# Fitting a Minibinder to a Helical Face of a GIY-YIG Domain

How does a small protein hold on to a surface that is part grease and part charge? That was the problem posed by a GIY-YIG domain-containing protein from Flavobacteriaceae. Its largely helical site mixed leucine, alanine and tyrosine with lysine, arginine, glutamate and histidine, so a binder had to cover nonpolar surface without stranding the polar groups beside it.

The target sequence: MKDANIASASKTKTYNKVQKEIKKWMRKNSFLITKNARWYVGITNDPSRRKREHKNKNNIQCLYWKTWNMKSVRLSLALETHFHNKGLLDKDLKGGYDRKTSKHIYVYKKFPTLINKLK

The starting design, a 66-residue minibinder: DLIDEFIYRLLALPDDDQMTGIRILRRVRARGGSSIADLRAASAGHPQVLAVVDQLEAYKARREAQ

Structure prediction before any mutation:
């Protein structure tokens, strides 16, 4: 694989590859008892920290958590925007978080802890 | 769809214009916009992004002619 100094063709290739891998991951994990649970997509500079934040700050237990290193904030933002346009935005998270260093994209489903969230 | 095509075409721009275009799109979508007119209005003052809007309009016209 050529490095990040390659022209826009390389950027398009990475974007397409990760988009396809995300869709494949979602299809693989959309059967069984989680079939109707919604997928959510976000970006971060530190996937482990972000997963912990979802649990600790928003009481979100993430199922089928998977991340990809886009190597580029532009690519991660572009791909996040693509999936958010499809409705995969988690409205329960704080908005307005624009990461200058968020080069990773992640996906997850929420574990249904609705009883605990509705008190 | 139209938004996906816009994103894809933005990836061909130089990095700064690409980032500008993505931020414009996010702002348009946050307001519920999705049309060529919405994108064009939001892209005022950004010639490279406006060029992508022109390309997108041509793409839409070709698709509708089928």

The binder met the site mainly through its first two helices. Each mutant was built on the best design so far, the current lead, and compared with it. All structures and outcomes here were computed from models of the interface, and none was measured.

## L13F/R23I/L25A

Scoring of L13F/R23I/L25A placed its predicted binding below that of the current lead, the starting design. The binder's L13 had only grazed target K11, and F13 found no steady partner. R23 had no lasting contact, and I23 merely brushed target R99. L25 had rested against target T81, a contact that the short alanine gave up.

Elsewhere, binder D1, I3 and I7 lost touch with target K86, N85 and Y15, respectively. Trimming L25 was a plausible cause, but no mutation was tested alone.

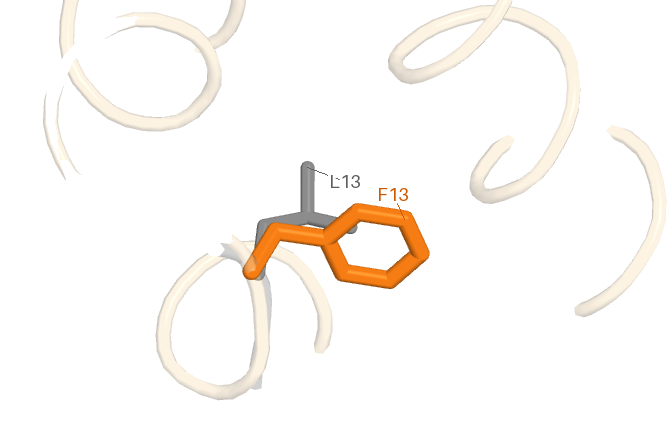
L13F, with the old side chain in gray and the new one in orange; target residues, blue in these close-ups, are too distant to be drawn here. Dashes in these pictures mark polar contacts in a single prediction; the text follows the consensus of the predictions, so the two can differ.

## D1N

The predicted affinity conferred by D1N trailed that of the current lead. At the binder's N-terminus, D1 had formed a salt bridge with target K86, whereas N1 hardly reached that lysine. Asparagine has nearly the shape of aspartate without its charge, so the charge was probably what mattered.

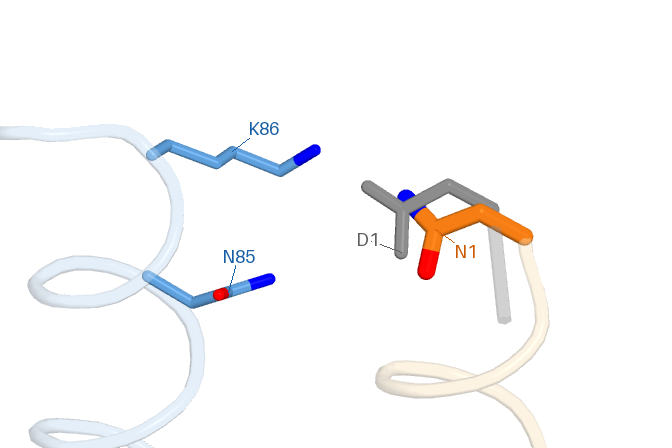
D1N, shown with target N85 and K86.

## R29Y

With R29Y, affinity for the target was expected to fall sharply. R29, on the binder's second helix, had hydrogen-bonded to target N85, and the mutant could not be placed reliably on the target. Perhaps a broad, rigid ring fitted poorly where a flexible chain had lain.

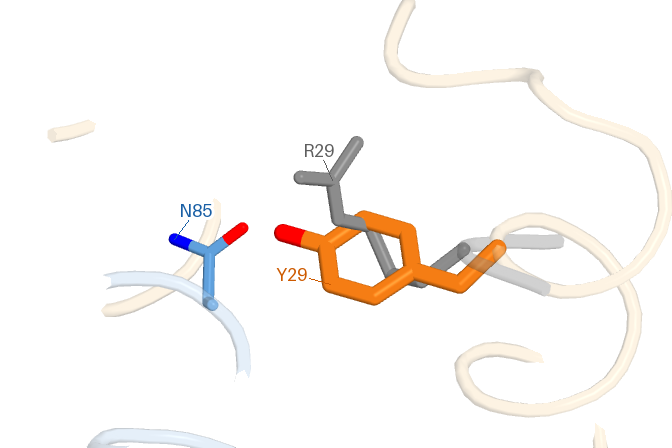
R29Y laid onto the earlier design's pose, beside target N85.

## M19R

Against the target, the M19R form was predicted to perform far worse than the current lead. M19, on the second helix, had lain against target R74 and L77; with arginine, no trustworthy complex emerged. A positive charge next to R74, in place of a greasy partner for L77, was a likely source of trouble.

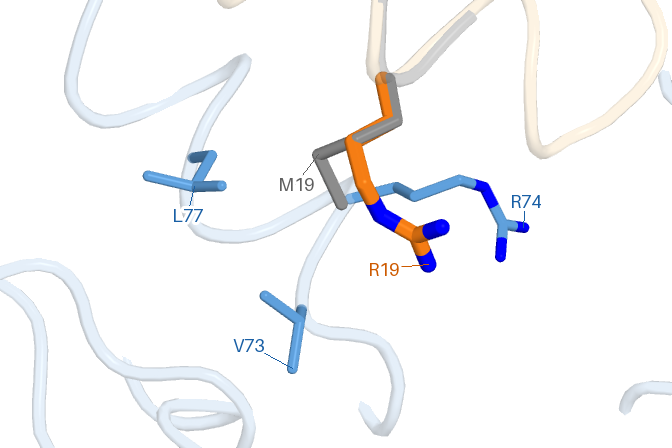
M19R laid onto the earlier design's pose, with target V73, R74 and L77.

## D4Q/L11V/R26Q

The D4Q/L11V/R26Q mutant was modelled as a far weaker binder than the current lead, and its position on the target was uncertain. On the first helix, D4 had hydrogen-bonded to target H82 and paired with K86, while L11 had touched target Y15. On the second, R26 had formed a salt bridge with target E80, hydrogen-bonded to T81 and leaned on L77 and T81.

The glutamines removed charges and valine shortened a nonpolar side chain. Any of these could have contributed.

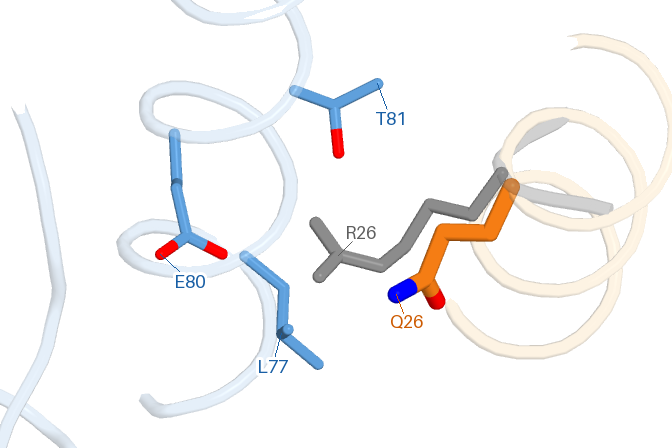
R26Q laid onto the earlier design's pose, with target L77, E80 and T81.

## R26K

For the binder in complex with the target, R26K was predicted to reduce affinity. Yet lysine kept the salt bridge with target E80, the hydrogen bond to T81 and the packing against L77 and T81. Elsewhere, binder Q18 shifted its hydrogen bond to the backbone of target R74.

These contacts did not readily explain the loss. Arginine's flat guanidinium group may simply have offered better geometry than lysine's amine.

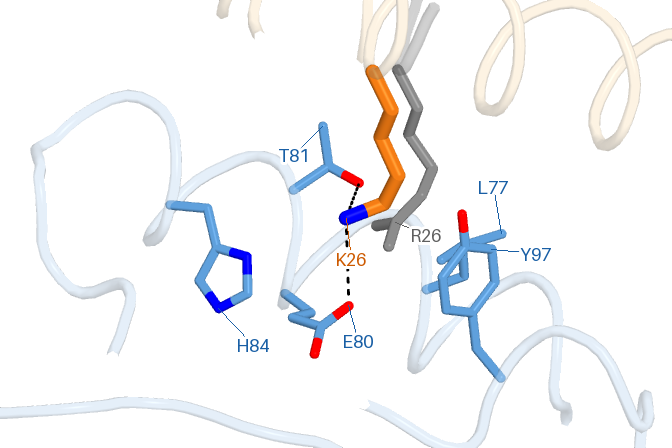
R26K, shown with target L77, E80, T81, H84 and Y97.

## I7R/L11I/I22M

Scoring of I7R/L11I/I22M put its predicted binding far below the current lead's, with no dependable placement. Binder I7 had nestled against target Y15, T81 and H82, L11 against Y15, and I22 against L77 and A78. Putting a charge into that nonpolar cluster at position 7 looked the harshest step, although the two changes of shape could not be excluded.

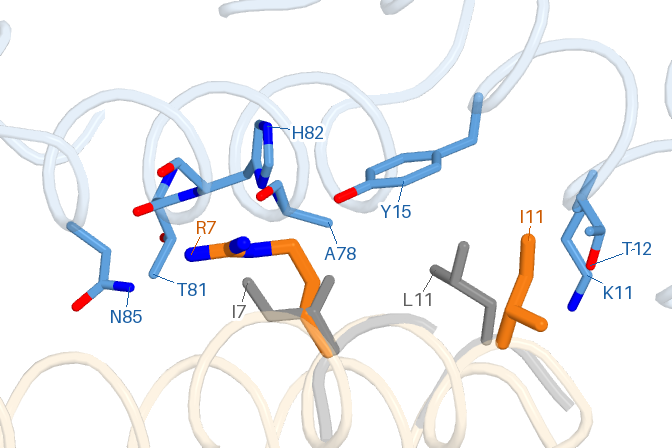
L11I and I7R laid onto the earlier design's pose, with target residues including Y15, A78, T81 and H82.

## R26L

The computed affinity of R26L fell far short of the current lead's, and the complex could not be modelled with confidence. Leucine could in principle cover nonpolar surface as the arginine's stem had, but it could offer neither a charge to target E80 nor a hydrogen bond to T81. Since lysine had cost less, a positive tip seemed important at binder position 26.

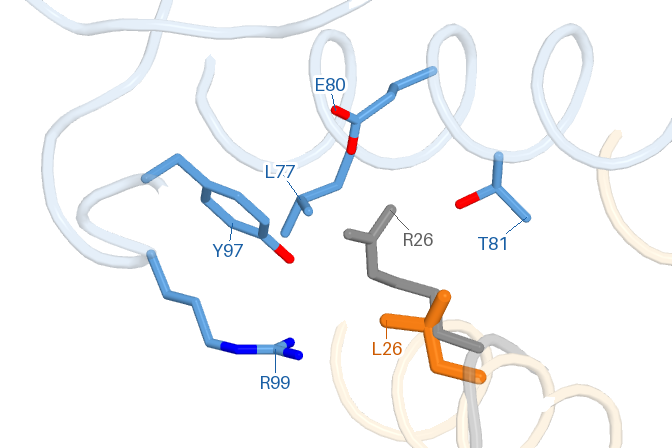
R26L, shown with target L77, E80, T81, Y97 and R99.

## L11F

With L11F, affinity for the target was expected to increase. On the binder's first helix, L11 had reached only target Y15. F11 kept that contact, extended to L75 and A78, and made a backbone hydrogen bond to target S8, although binder I7 slipped away from T81.

The larger ring apparently filled nonpolar space between the target's helices that leucine had left open. This mutant became the current lead.

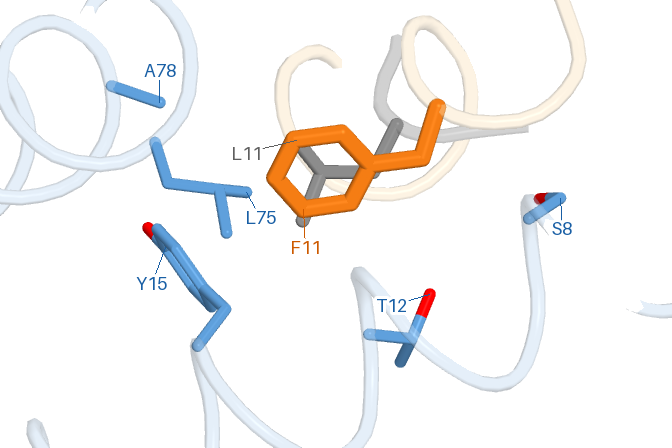
L11F, shown with target S8, T12, Y15, L75 and A78.

## I7V

Against the target, the I7V form was predicted to do far worse than the current lead. Binder I7 had sat against target Y15 and H82, and the valine mutant had no reliable binding arrangement. Valine is just one carbon smaller and equally branched at its base, which suggested that this spot demanded a close fit.

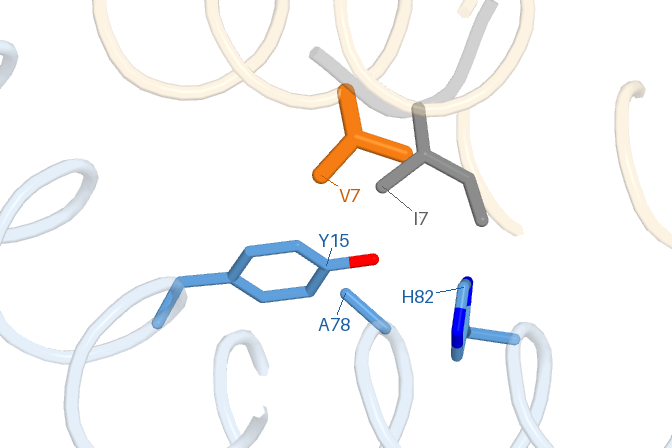
I7V, shown with target Y15, A78 and H82.

## A12D/T20P/S34G

The A12D/T20P/S34G mutant was a far weaker binder than the current lead in the predictions, which left its placement unresolved. Binder A12 had only skimmed target S8, and neither T20 nor the loop residue S34 had a steady partner, so the old contacts explained little. Proline inside the second helix may have distorted it, though the new charge or the more flexible loop could also have hurt.

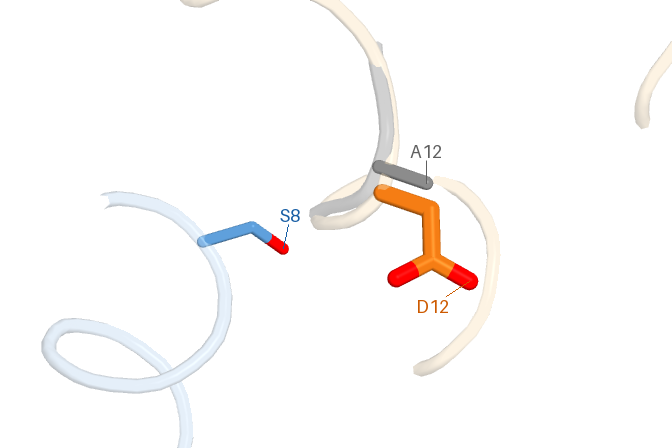
A12D laid onto the earlier design's pose, beside target S8.

## D15W/R26D/R29T

In the modelled complex, D15W/R26D/R29T reduced affinity greatly, and no convincing pose was found. All three positions lay on the binder's second helix. D15 had formed salt bridges with target K11 and R74, and R29 had hydrogen-bonded to N85. R26 had paired with target E80 and hydrogen-bonded to T81 and Y97.

Aspartate at 26 would face E80 with a like charge. That agreed with the earlier results there, but its share of the loss remained unknown.

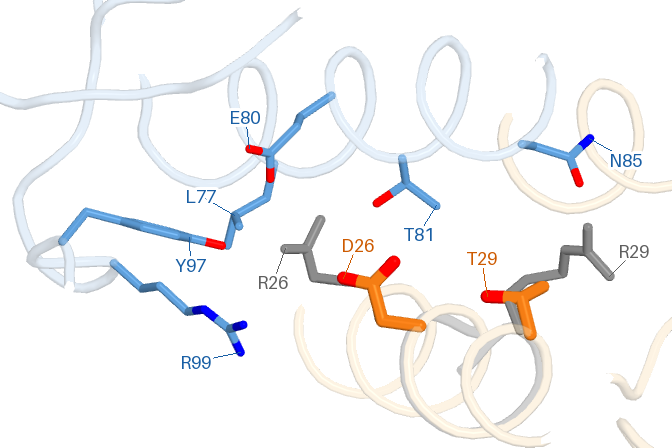
R26D and R29T laid onto the earlier design's pose, with target residues including E80, T81, N85 and Y97.

## Y8R/D15P/Q18F

Scoring of Y8R/D15P/Q18F placed its predicted binding above the current lead's. On the binder's first helix, R8 retained the tyrosine's packing against target T12 and Y15 and its hydrogen bond to N16. On the second, P15 gave up the salt bridges to target K11 and R74, and F18 gave up a hydrogen bond to R74, but both still lay against that arginine.

Binder D4 traded its salt bridge with target K86 for packing against Y15 and hydrogen bonds to Y15 and Q19. Binder I3 and M19 lost contact with target N85 and R74, respectively.

Proline often suits the start of a helix, and aromatic rings sit well against arginine, but no single mutation could be credited. All three were carried forward in the new lead.

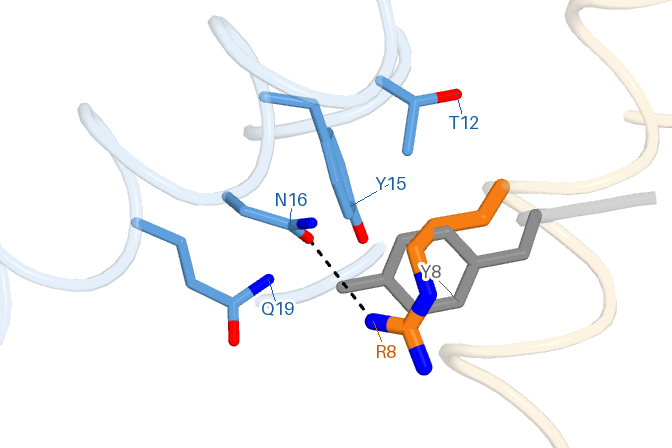
Y8R, shown with target T12, Y15, N16 and Q19.

## I7F

The affinity predicted for I7F lagged far behind that of the current lead, and the mutant could not be docked with any certainty. Binder I7 had been enclosed by target Y15, A78, T81 and H82. With both a smaller and a larger side chain faring badly, the space appeared closely matched to isoleucine.

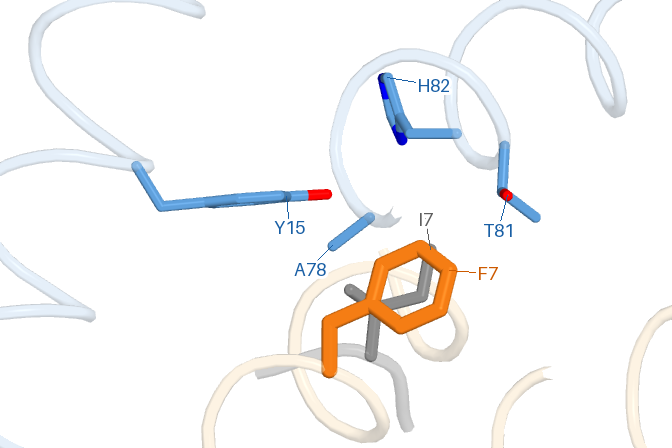
I7F, shown with target Y15, A78, T81 and H82.

## R29M

With R29M, affinity for the target was expected to rise. Binder R29 had touched and hydrogen-bonded to target N85. Methionine lost the hydrogen bond but spread across T81, H84 and N85, while binder R26 gained a hydrogen bond to H84.

A flexible, nonpolar chain could presumably follow this surface in a way that the tyrosine ring could not. R29M was kept, and this mutant became the current lead.

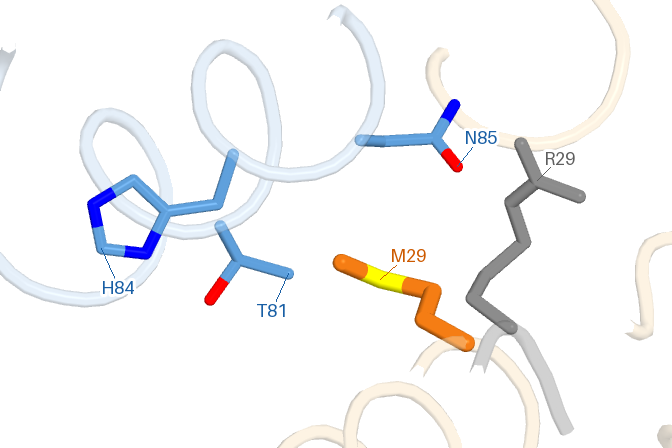
R29M, shown with target T81, H84 and N85.

## L13I

Against the target, the L13I form was predicted to perform about on a par with the current lead. Both side chains, in the loop between the binder's first two helices, made only glancing contact with target R74, so the swap probably had little to act on. L13 was retained.

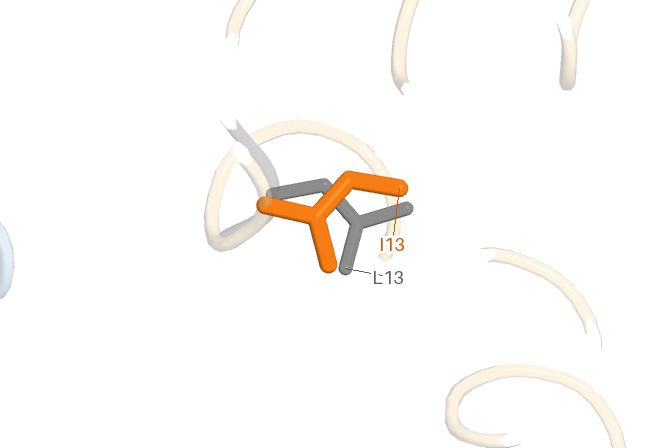
L13I, with no target residue near enough to be drawn.

## F18W

The F18W mutant was computed to be a far weaker binder than the current lead, with no credible placement. Binder F18 had lain against target R74. Tryptophan can also stack on arginine, but its larger ring system may have been too bulky here.

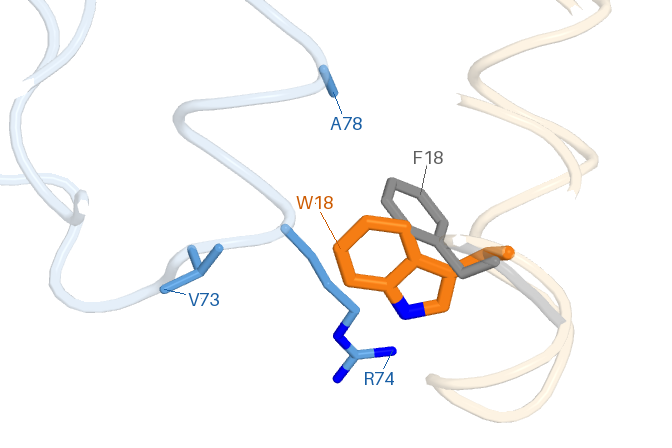
F18W laid onto the earlier design's pose, with target V73, R74 and A78.

## What the target wanted

The best design carried Y8R/L11F/D15P/Q18F/R29M. It was predicted to bind far better than the start, through a confidently modelled interface.

Its sequence: DLIDEFIRRLFALPPDDFMTGIRILRRVMARGGSSIADLRAASAGHPQVLAVVDQLEAYKARREAQ

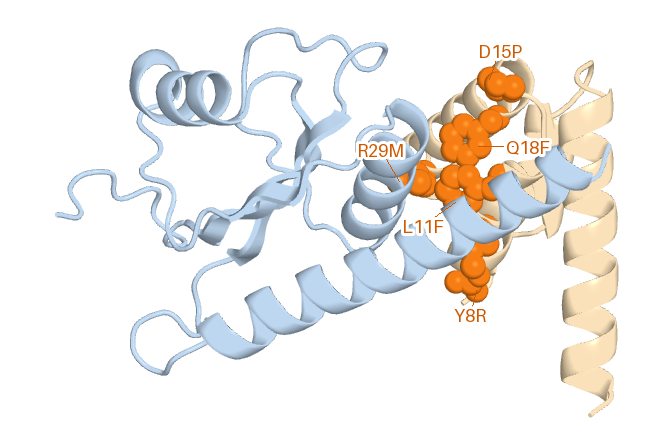
The whole final complex, with the target in pale blue, the binder in pale orange and side chains that differ from the start as orange spheres.

The predictions favored a closely fitted nonpolar center: isoleucine at binder position 7, among target Y15, A78, T81 and H82, and phenylalanine at 11, reaching Y15, L75 and A78. Along the second helix, binder M19 and I22 covered target L77, L25 covered T81, and flexible methionine was preferred at 29, over T81, H84 and N85.

Around that center, they favored charges with partners: aspartate at binder position 1 for target K86, and arginine at 26 for E80, with hydrogen bonds to T81 and H84. Binder D4 bonded to target Y15, Q19 and H82. Binder R8, against target T12 and Y15, and P15 and F18, against R74, were supported only as a set.

The changes to avoid, by these predictions, were shrinking or enlarging binder I7, neutralizing D1, replacing R26 even with lysine, and introducing arginine at 19, tryptophan at 18 or tyrosine at 29. Extra bulk was favored only where the target seemed to have room for it.